# Reshaping a minibinder against RimM

One phenylalanine on a strand of the target lies beneath both helices of the starting binder. The target is the ribosome maturation factor RimM from Syntrophus aciditrophicus, and its partner is a 63-residue minibinder.

Target sequence: MKFFEIGEIVKSHGLKGRMKAKSYVENGEDLSSVHEAMIVKGKEEPRGYKVRKIVLHKTYFFLELETIDTVESADSLVGSTVLIPEDDRAALSGDEYYWRDLMGLQVVTEEGRFLGRIESIFPTGSNDVYVCAGGSREILLPAISDVILKIDLDKKEMVVRLLPGL

Starting binder: QDRFEAPFGPKRVNNASFREFKENFERYVREQGGLPGLSPERRRIAEAVLAILAAQEAAEAAR

That phenylalanine is RimM's Phe122. The binder's helices cover it and the neighbouring Val129, Leu140 and Pro142, while a short binder strand pairs with RimM's Tyr97. Residues numbered above 63 are always RimM's, and lower ones are the binder's unless I say otherwise.

Every structure and binding change here is computed, not measured. Each round mutates the running best, which changes only when a variant improves on it.

## Round 1: N14Y/I45F

Asn14, in the loop after the binder's strand, hydrogen-bonds to RimM's Asn127 and pairs backbones with Ser145. Ile45, in the second helix, rests on Phe122 and Leu140. It would seem that N14Y/I45F leaves predicted affinity far lower. No reliable bound arrangement emerges, so I can only suspect that one or both rings lack room.

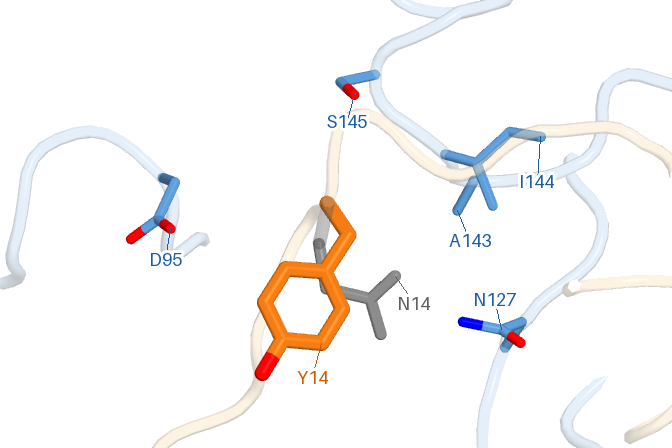
N14Y laid onto the earlier pose, with the old side chain gray, the new one orange, and RimM's Asn127, Ala143 and Ser145 among the blue target residues. These views use one predicted model apiece and draw its polar contacts as dashes; only those that persist from model to model count as bonds in the text.

## Round 2: A6V/N15H/I45E

In the loops, Ala6 has no lasting contact and Asn15 only grazes Ser145, while helical Ile45 sits on Phe122 and Leu140. For A6V/N15H/I45E, the predicted outcome is a loss of affinity. Val6 stays free, His15 brushes Asp95 and Ser145, and Glu45 keeps the isoleucine's partners. A carboxylate against those greasy side chains is the likeliest cost, though it is not tested alone.

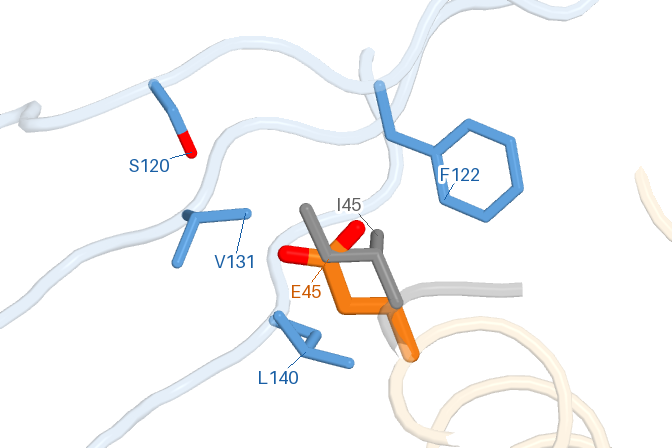
I45E beside RimM's Phe122, Val131 and Leu140.

## Round 3: F25A/R42H

Phe25 in the first helix leans on Thr124, and Arg42 in the second lies against Phe122. Let's talk about F25A/R42H: it is predicted to hurt binding badly. The binder can no longer be placed with confidence. Both side chains shorten, which may hollow out the face the helices present to RimM.

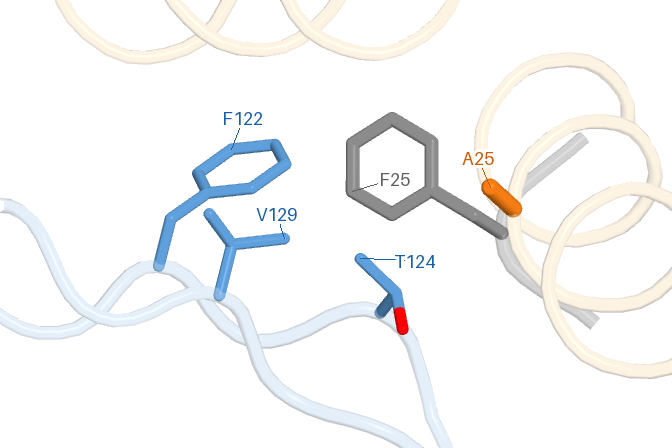
F25A with RimM's Phe122, Thr124 and Val129.

## Round 4: F21D/Q56Y

Phe21, in the first helix, nestles among Asn127, Val129, Pro142 and Ile144. Gln56, late in the second, touches Pro164. F21D/Q56Y appears to leave modelled affinity lower. Asp21 hydrogen-bonds to Asn127 but lets go of Val129 and Pro142. Tyr56 reaches Val147, Leu163, Leu166 and the backbone of Arg161. These additions probably cannot repay the loss of a buried ring.

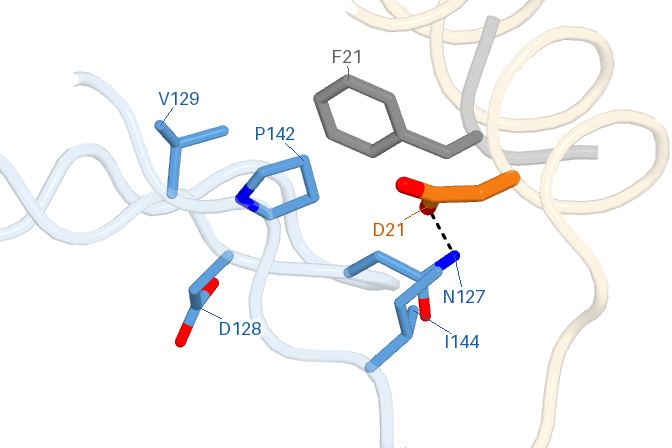
F21D among RimM's Asn127, Val129, Pro142 and Ile144.

## Round 5: N14S/N15D

Back in the loop, Asn14 bonds to Asn127 and the Ser145 backbone, and Asn15 skims Ser145. The predicted result of N14S/N15D is a gain of affinity, and it becomes the running best. Ser14 keeps those bonds and adds a backbone bond to Ala143, while Asp15 remains peripheral. The smaller serine may let the loop settle closer, but I cannot separate the two mutations.

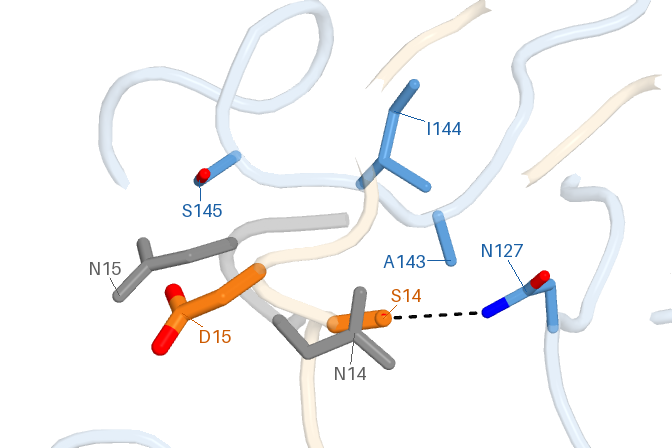
N14S/N15D next to RimM's Asn127, Ala143, Ile144 and Ser145.

## Round 6: E20Q/F25Y/R42Y

Glu20, in the first helix, just reaches Asn127. Phe25 now covers Phe122, Thr124 and Val129, and Arg42 flanks Phe122. Taken together, E20Q/F25Y/R42Y is expected to hurt binding severely. The binder shifts and Gln20 comes away. Tyr25 retains only Thr124, and Tyr28 leaves Phe122, although Tyr42 stays on it. Perhaps the added hydroxyl at 25 fits poorly in a largely nonpolar seat.

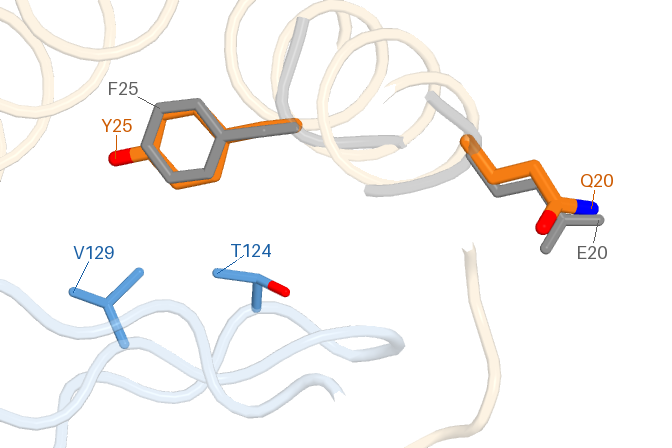
E20Q/F25Y with RimM's Thr124 and Val129, the old binder laid onto the new pose.

## Round 7: P7M/P10L/Y28M

Pro7 in the leading loop meets Trp99, Pro10 in the strand meets Glu96 and Tyr98, and Tyr28 in the first helix covers Phe122 and Thr124. It would seem that P7M/P10L/Y28M lowers computed affinity. In a shifted pose, Met7 abandons Trp99 and grazes RimM's Met38, Leu10 loses Tyr98, and Met28 keeps the tyrosine's partners. My guess is that the strand region seats less well.

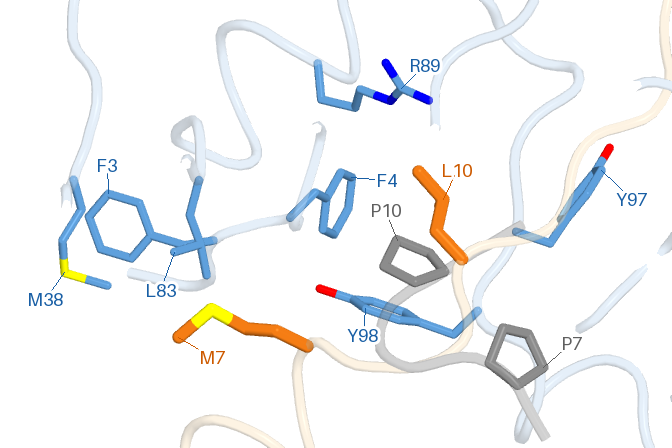
P7M/P10L with RimM's Met38, Tyr97 and Tyr98, the old binder laid onto the new pose.

## Round 8: K11Y/F18L/F21G

Lys11 pairs its strand backbone with Tyr97, lies along Trp99 and forms a salt bridge with Asp128. In the first helix, Phe18 touches Leu163 and Phe21 sits against Val129, Pro142 and Ile144. For K11Y/F18L/F21G, the prediction is a large loss of affinity. There is no trustworthy pose to inspect. Losing the charge pair and both rings could explain that, and glycine may also loosen the helix.

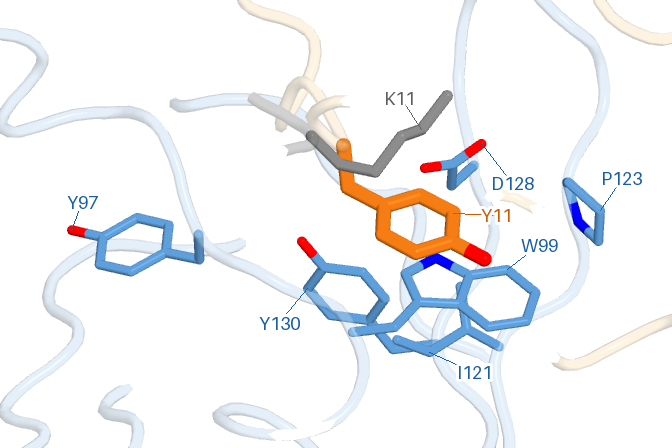
K11Y laid onto the earlier pose, near RimM's Tyr97, Trp99 and Asp128.

## Round 9: K11W/Y28Q

Lys11 again starts on Trp99 and Asp128, and Tyr28 on Phe122 and Thr124. Consider K11W/Y28Q: it greatly weakens modelled binding. The binder moves, with Trp11 keeping the Tyr97 bond and spreading over Trp99, Leu102, Ile121 and Pro123. Gln28 trades Phe122 for hydrogen bonds to Thr124 and Ser126. The extra contacts apparently do not replace the salt bridge, the aromatic cover on Phe122, or both.

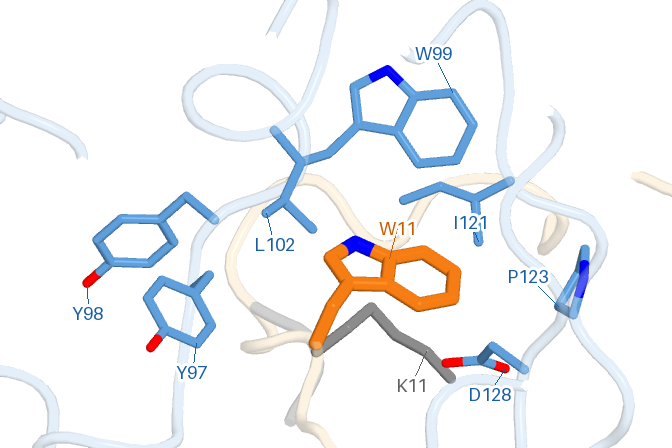
K11W with RimM's Trp99, Leu102, Ile121 and Asp128, the old binder laid onto the new pose.

## Round 10: F8G/G9S/Q56H

In the leading loop, Phe8 has no stable partner and Gly9 skims Tyr98, while helical Gln56 rests on Pro164. F8G/G9S/Q56H seems to leave predicted affinity higher, and all three mutations are carried forward. His56 touches Leu163 and Pro164 and hydrogen-bonds to the latter's backbone. Gly8 and Ser9 only brush RimM around its Glu26 and Glu29. Histidine offers the clearest explanation, though shedding an idle phenylalanine may also help.

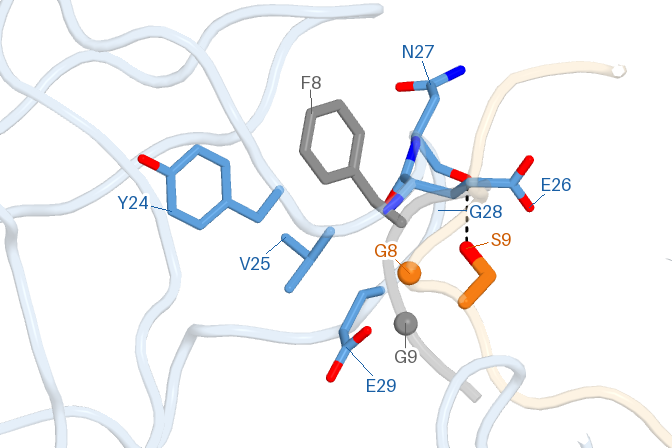
F8G/G9S near RimM's Glu26, Asn27 and Glu29, the old binder laid onto the new pose.

## Round 11: V13I/F21R

Val13, just past the strand, tucks against Ile144, Ser145 and Ile148, and Phe21 occupies its mostly hydrophobic hollow. The computed outcome for V13I/F21R is a steep loss of affinity. No convincing complex forms. Putting arginine's charge against Val129 and Pro142 looks more disruptive than adding a carbon at 13, but either could contribute.

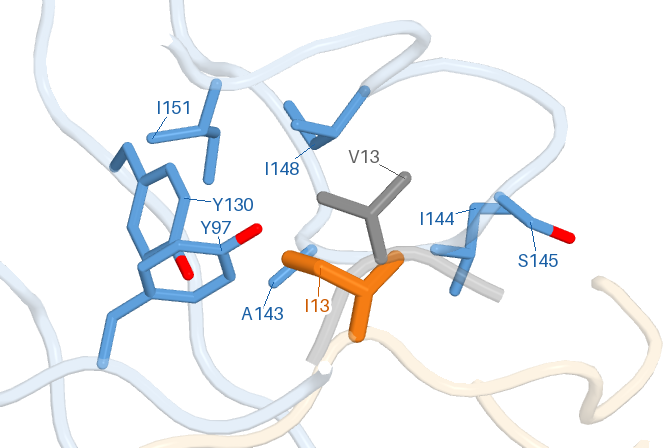
V13I among RimM's Tyr97, Tyr130, Ile144 and Ile148.

## Round 12: N24K/V49Y/I52L

Asn24 in the first helix hydrogen-bonds to Asn127. In the second, Val49 touches Val129, and Ile52 touches Leu140 and Leu166. As for N24K/V49Y/I52L, it is predicted to damage binding heavily. The binder docks differently, with Tyr49 against Leu140, Pro142 and Leu163, Leu52 on Val129 and Leu140, and Lys24 near the similarly charged Arg137. Bulk at 49 and repulsion at 24 are both plausible causes.

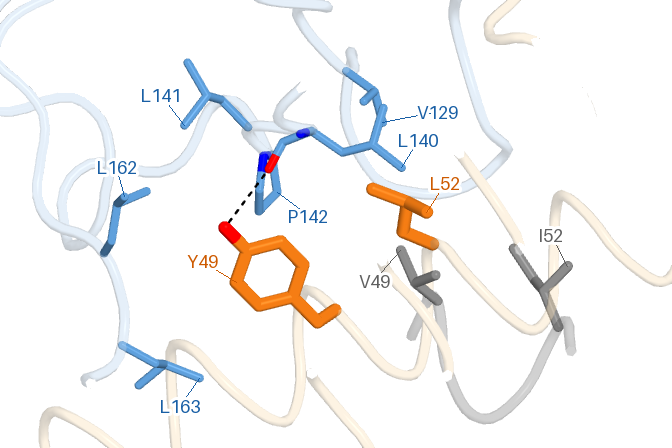
V49Y/I52L with RimM's Val129, Leu140 and Pro142, the old binder laid onto the new pose.

## Round 13: A16G/A46K

Ala16, in the loop before the first helix, lightly touches Asn127 and Ile144. Ala46, in the second helix, grazes Phe122. It would seem that A16G/A46K leaves expected affinity much lower. Gly16 skims Ile144 through Asp146, Lys46 finds no steady partner, and Phe25 slips off Val129, although polar bonds appear elsewhere. The contacts do not explain so large a drop; a floppier loop is one possibility.

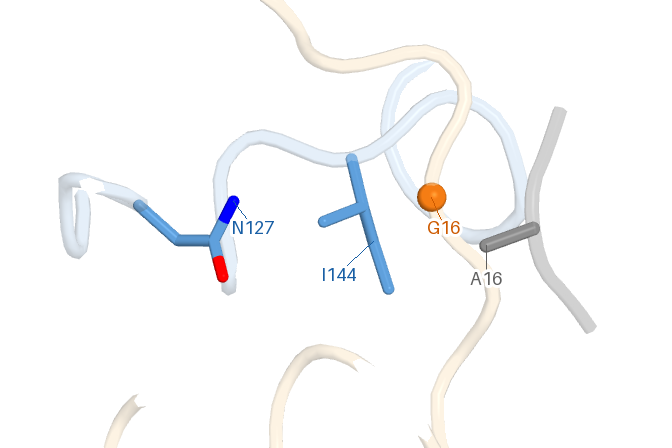
A16G beside RimM's Asn127 and Ile144.

## Round 14: V13R/I45Y

Val13 lies against Ile144, Ser145 and Ile148, and Ile45 against Phe122 and Leu140. For V13R/I45Y, the predicted outcome is reduced affinity. Yet Arg13 gains a salt bridge with Asp95 and bonds to the backbones of Ile148 and Leu149, while Tyr45 adds Val131 and a hydrogen bond to Glu138. Phe25 again loses Val129, so the larger side chains may disturb the neighbouring fit.

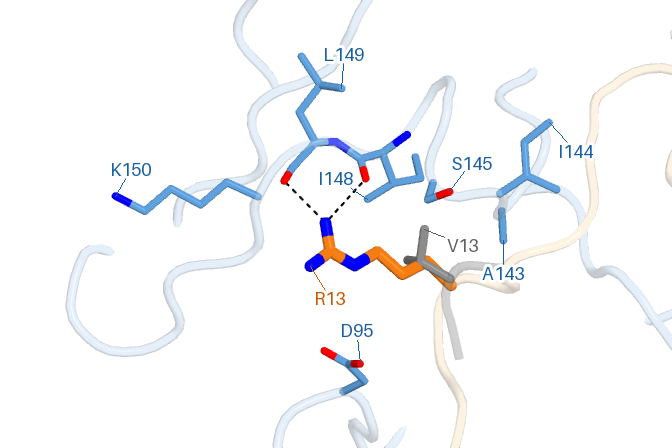
V13R with RimM's Asp95, Ile144, Ile148 and Leu149.

## Round 15: P10V/A16D

Pro10 now contacts Leu92, Glu96 and Tyr98, and Ala16 hovers by Asn127 and Ile144. Let's talk about P10V/A16D: it helps predicted binding and becomes the running best. Val10 keeps the proline's partners, Asp16 hydrogen-bonds to Asn127, and the binder's Phe4 and Glu5 settle onto Pro123. Valine's preference for strands and the new loop anchor could each account for the gain.

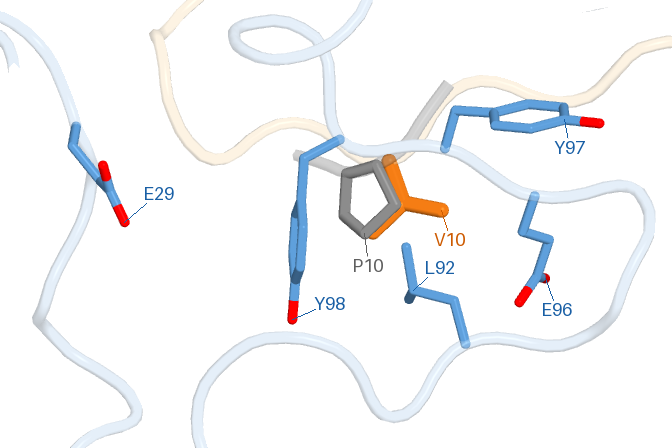
P10V against RimM's Leu92, Glu96 and Tyr98.

## Round 16: V13P/F18K

Val13 now bonds backbone to backbone with Asp95 and touches Tyr97, Ile144, Ser145 and Ile148. Phe18 lies on Ile144 and Leu163. V13P/F18K appears to leave computed affinity far lower. Pro13 stays near the isoleucines but has no amide hydrogen for Asp95, and the backbone pairing slips by one residue. Lys18 exchanges Ile144 for a salt bridge with Asp146. I suspect both the altered register and the lost ring.

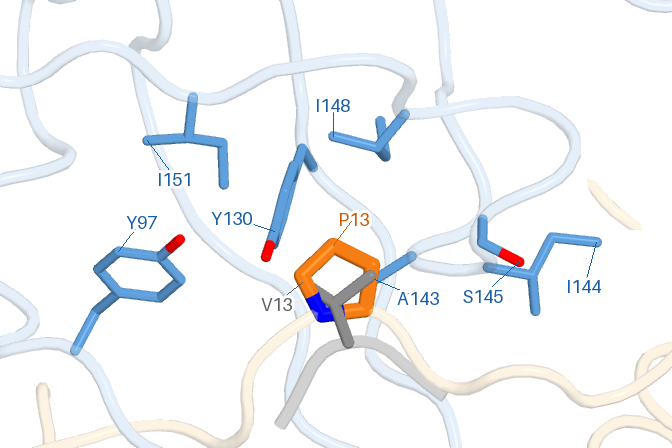
V13P among RimM's Tyr97, Ala143, Ile144, Ile148 and Ile151.

## Round 17: S9Y/H56M

Ser9 now pairs backbones with Trp99, and His56 both touches and hydrogen-bonds to Pro164. The modelled result of S9Y/H56M is a large loss of affinity. Tyr9 keeps the backbone bond and reaches RimM's Tyr24 and Val25, but Met56 scarcely meets Pro164. Releasing that end of the helix is a likely cost, though the tyrosine may share the blame.

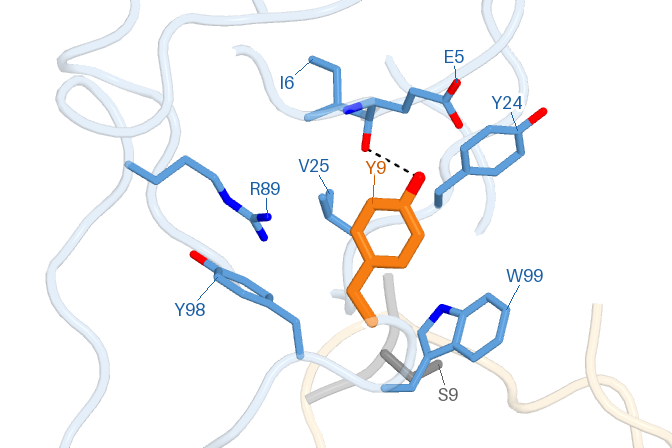
S9Y with RimM's Tyr24, Val25 and Trp99, the old binder laid onto the new pose.

## Round 18: K11M/D16G

Lys11 runs past Trp99, Leu102 and Ile121 to pair with Asp128, while Asp16 bonds to Asn127. Take K11M/D16G: it is expected to hurt binding. Met11 preserves the packing and the Tyr97 backbone bond but cannot make the salt bridge, and Gly16 gives up Asn127. Some leading-loop contacts also go. This suggests that one or both polar links matter beyond packing alone.

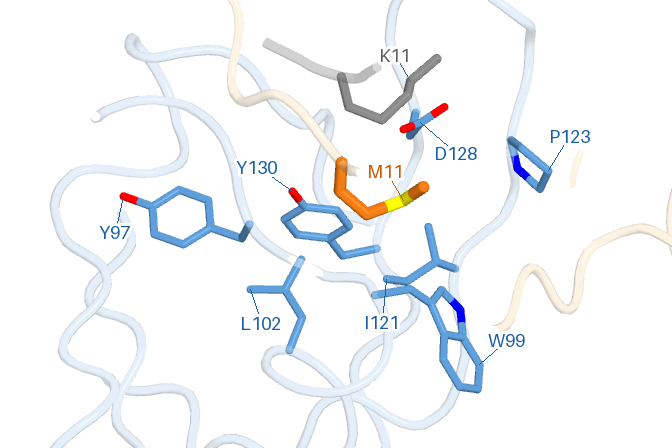
K11M with RimM's Trp99, Leu102, Ile121 and Asp128.

## Round 19: F4W/P7E

In the leading loop, Phe4 covers Ile121, Phe122 and Pro123, and Pro7 touches Trp99 and bonds to the Arg100 backbone. It would seem that F4W/P7E leaves predicted affinity about where it was, so the running best stands. Trp4 moves to RimM's Tyr24, and Glu7 only skims Tyr98 through Arg100. This segment may have several comparable resting places, or the two effects may cancel.

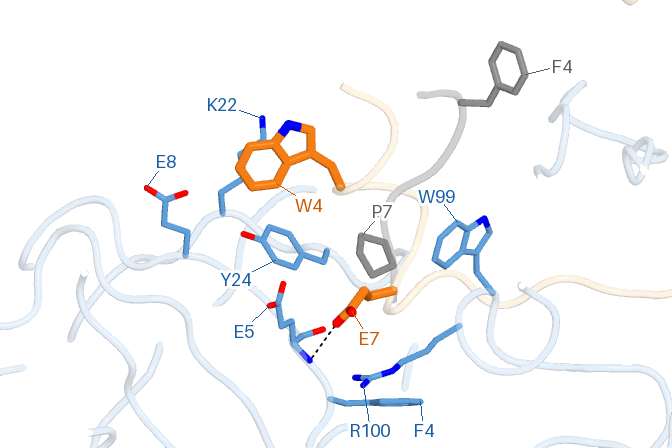
F4W/P7E with RimM's Tyr24, Trp99 and Arg100, the old binder laid onto the new pose.

## The resulting design

The overall best comes from round 15 and carries F8G/G9S/P10V/N14S/N15D/A16D/Q56H. It is predicted to bind far better than the start, with a confidently modelled interface.

Final binder: QDRFEAPGSVKRVSDDSFREFKENFERYVREQGGLPGLSPERRRIAEAVLAILAAHEAAEAAR

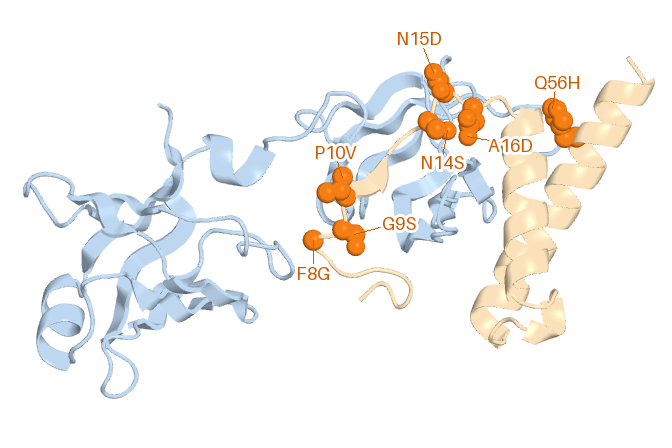
The final complex, with RimM pale blue, the binder pale orange, and side chains that differ from the start as orange spheres.

## What RimM wants from a binder

The predictions favor a preserved hydrophobic face with refined edges, although mutations always came in groups, so each positional preference is an inference. Aromatic side chains at binder positions 18, 21, 25 and 28 cover RimM's Phe122, Val129, Pro142, Ile144 and Leu163. Compact aliphatic ones at 45, 49 and 52 complete that face.

Along the strand and its flanks, they favor backbone pairing with RimM's Asp95, Tyr97 and Trp99, valines at 10 and 13, and a lysine at 11 that both packs and reaches Asp128. Small polar residues suit the following loop, where Ser14 and Asp16 engage RimM's Asn127. Histidine at 56 holds the second helix to Pro164, while positions 4 and 7 look more forgiving.

The predictions disfavor charging or trimming the aromatic face, adding bulk at 13, 14, 45 or 49, removing the charge at 11, and placing proline at 13 or glycine at 16. Extra contacts alone are a poor guide, since several variants gain them, disturb the existing fit, and lose predicted affinity.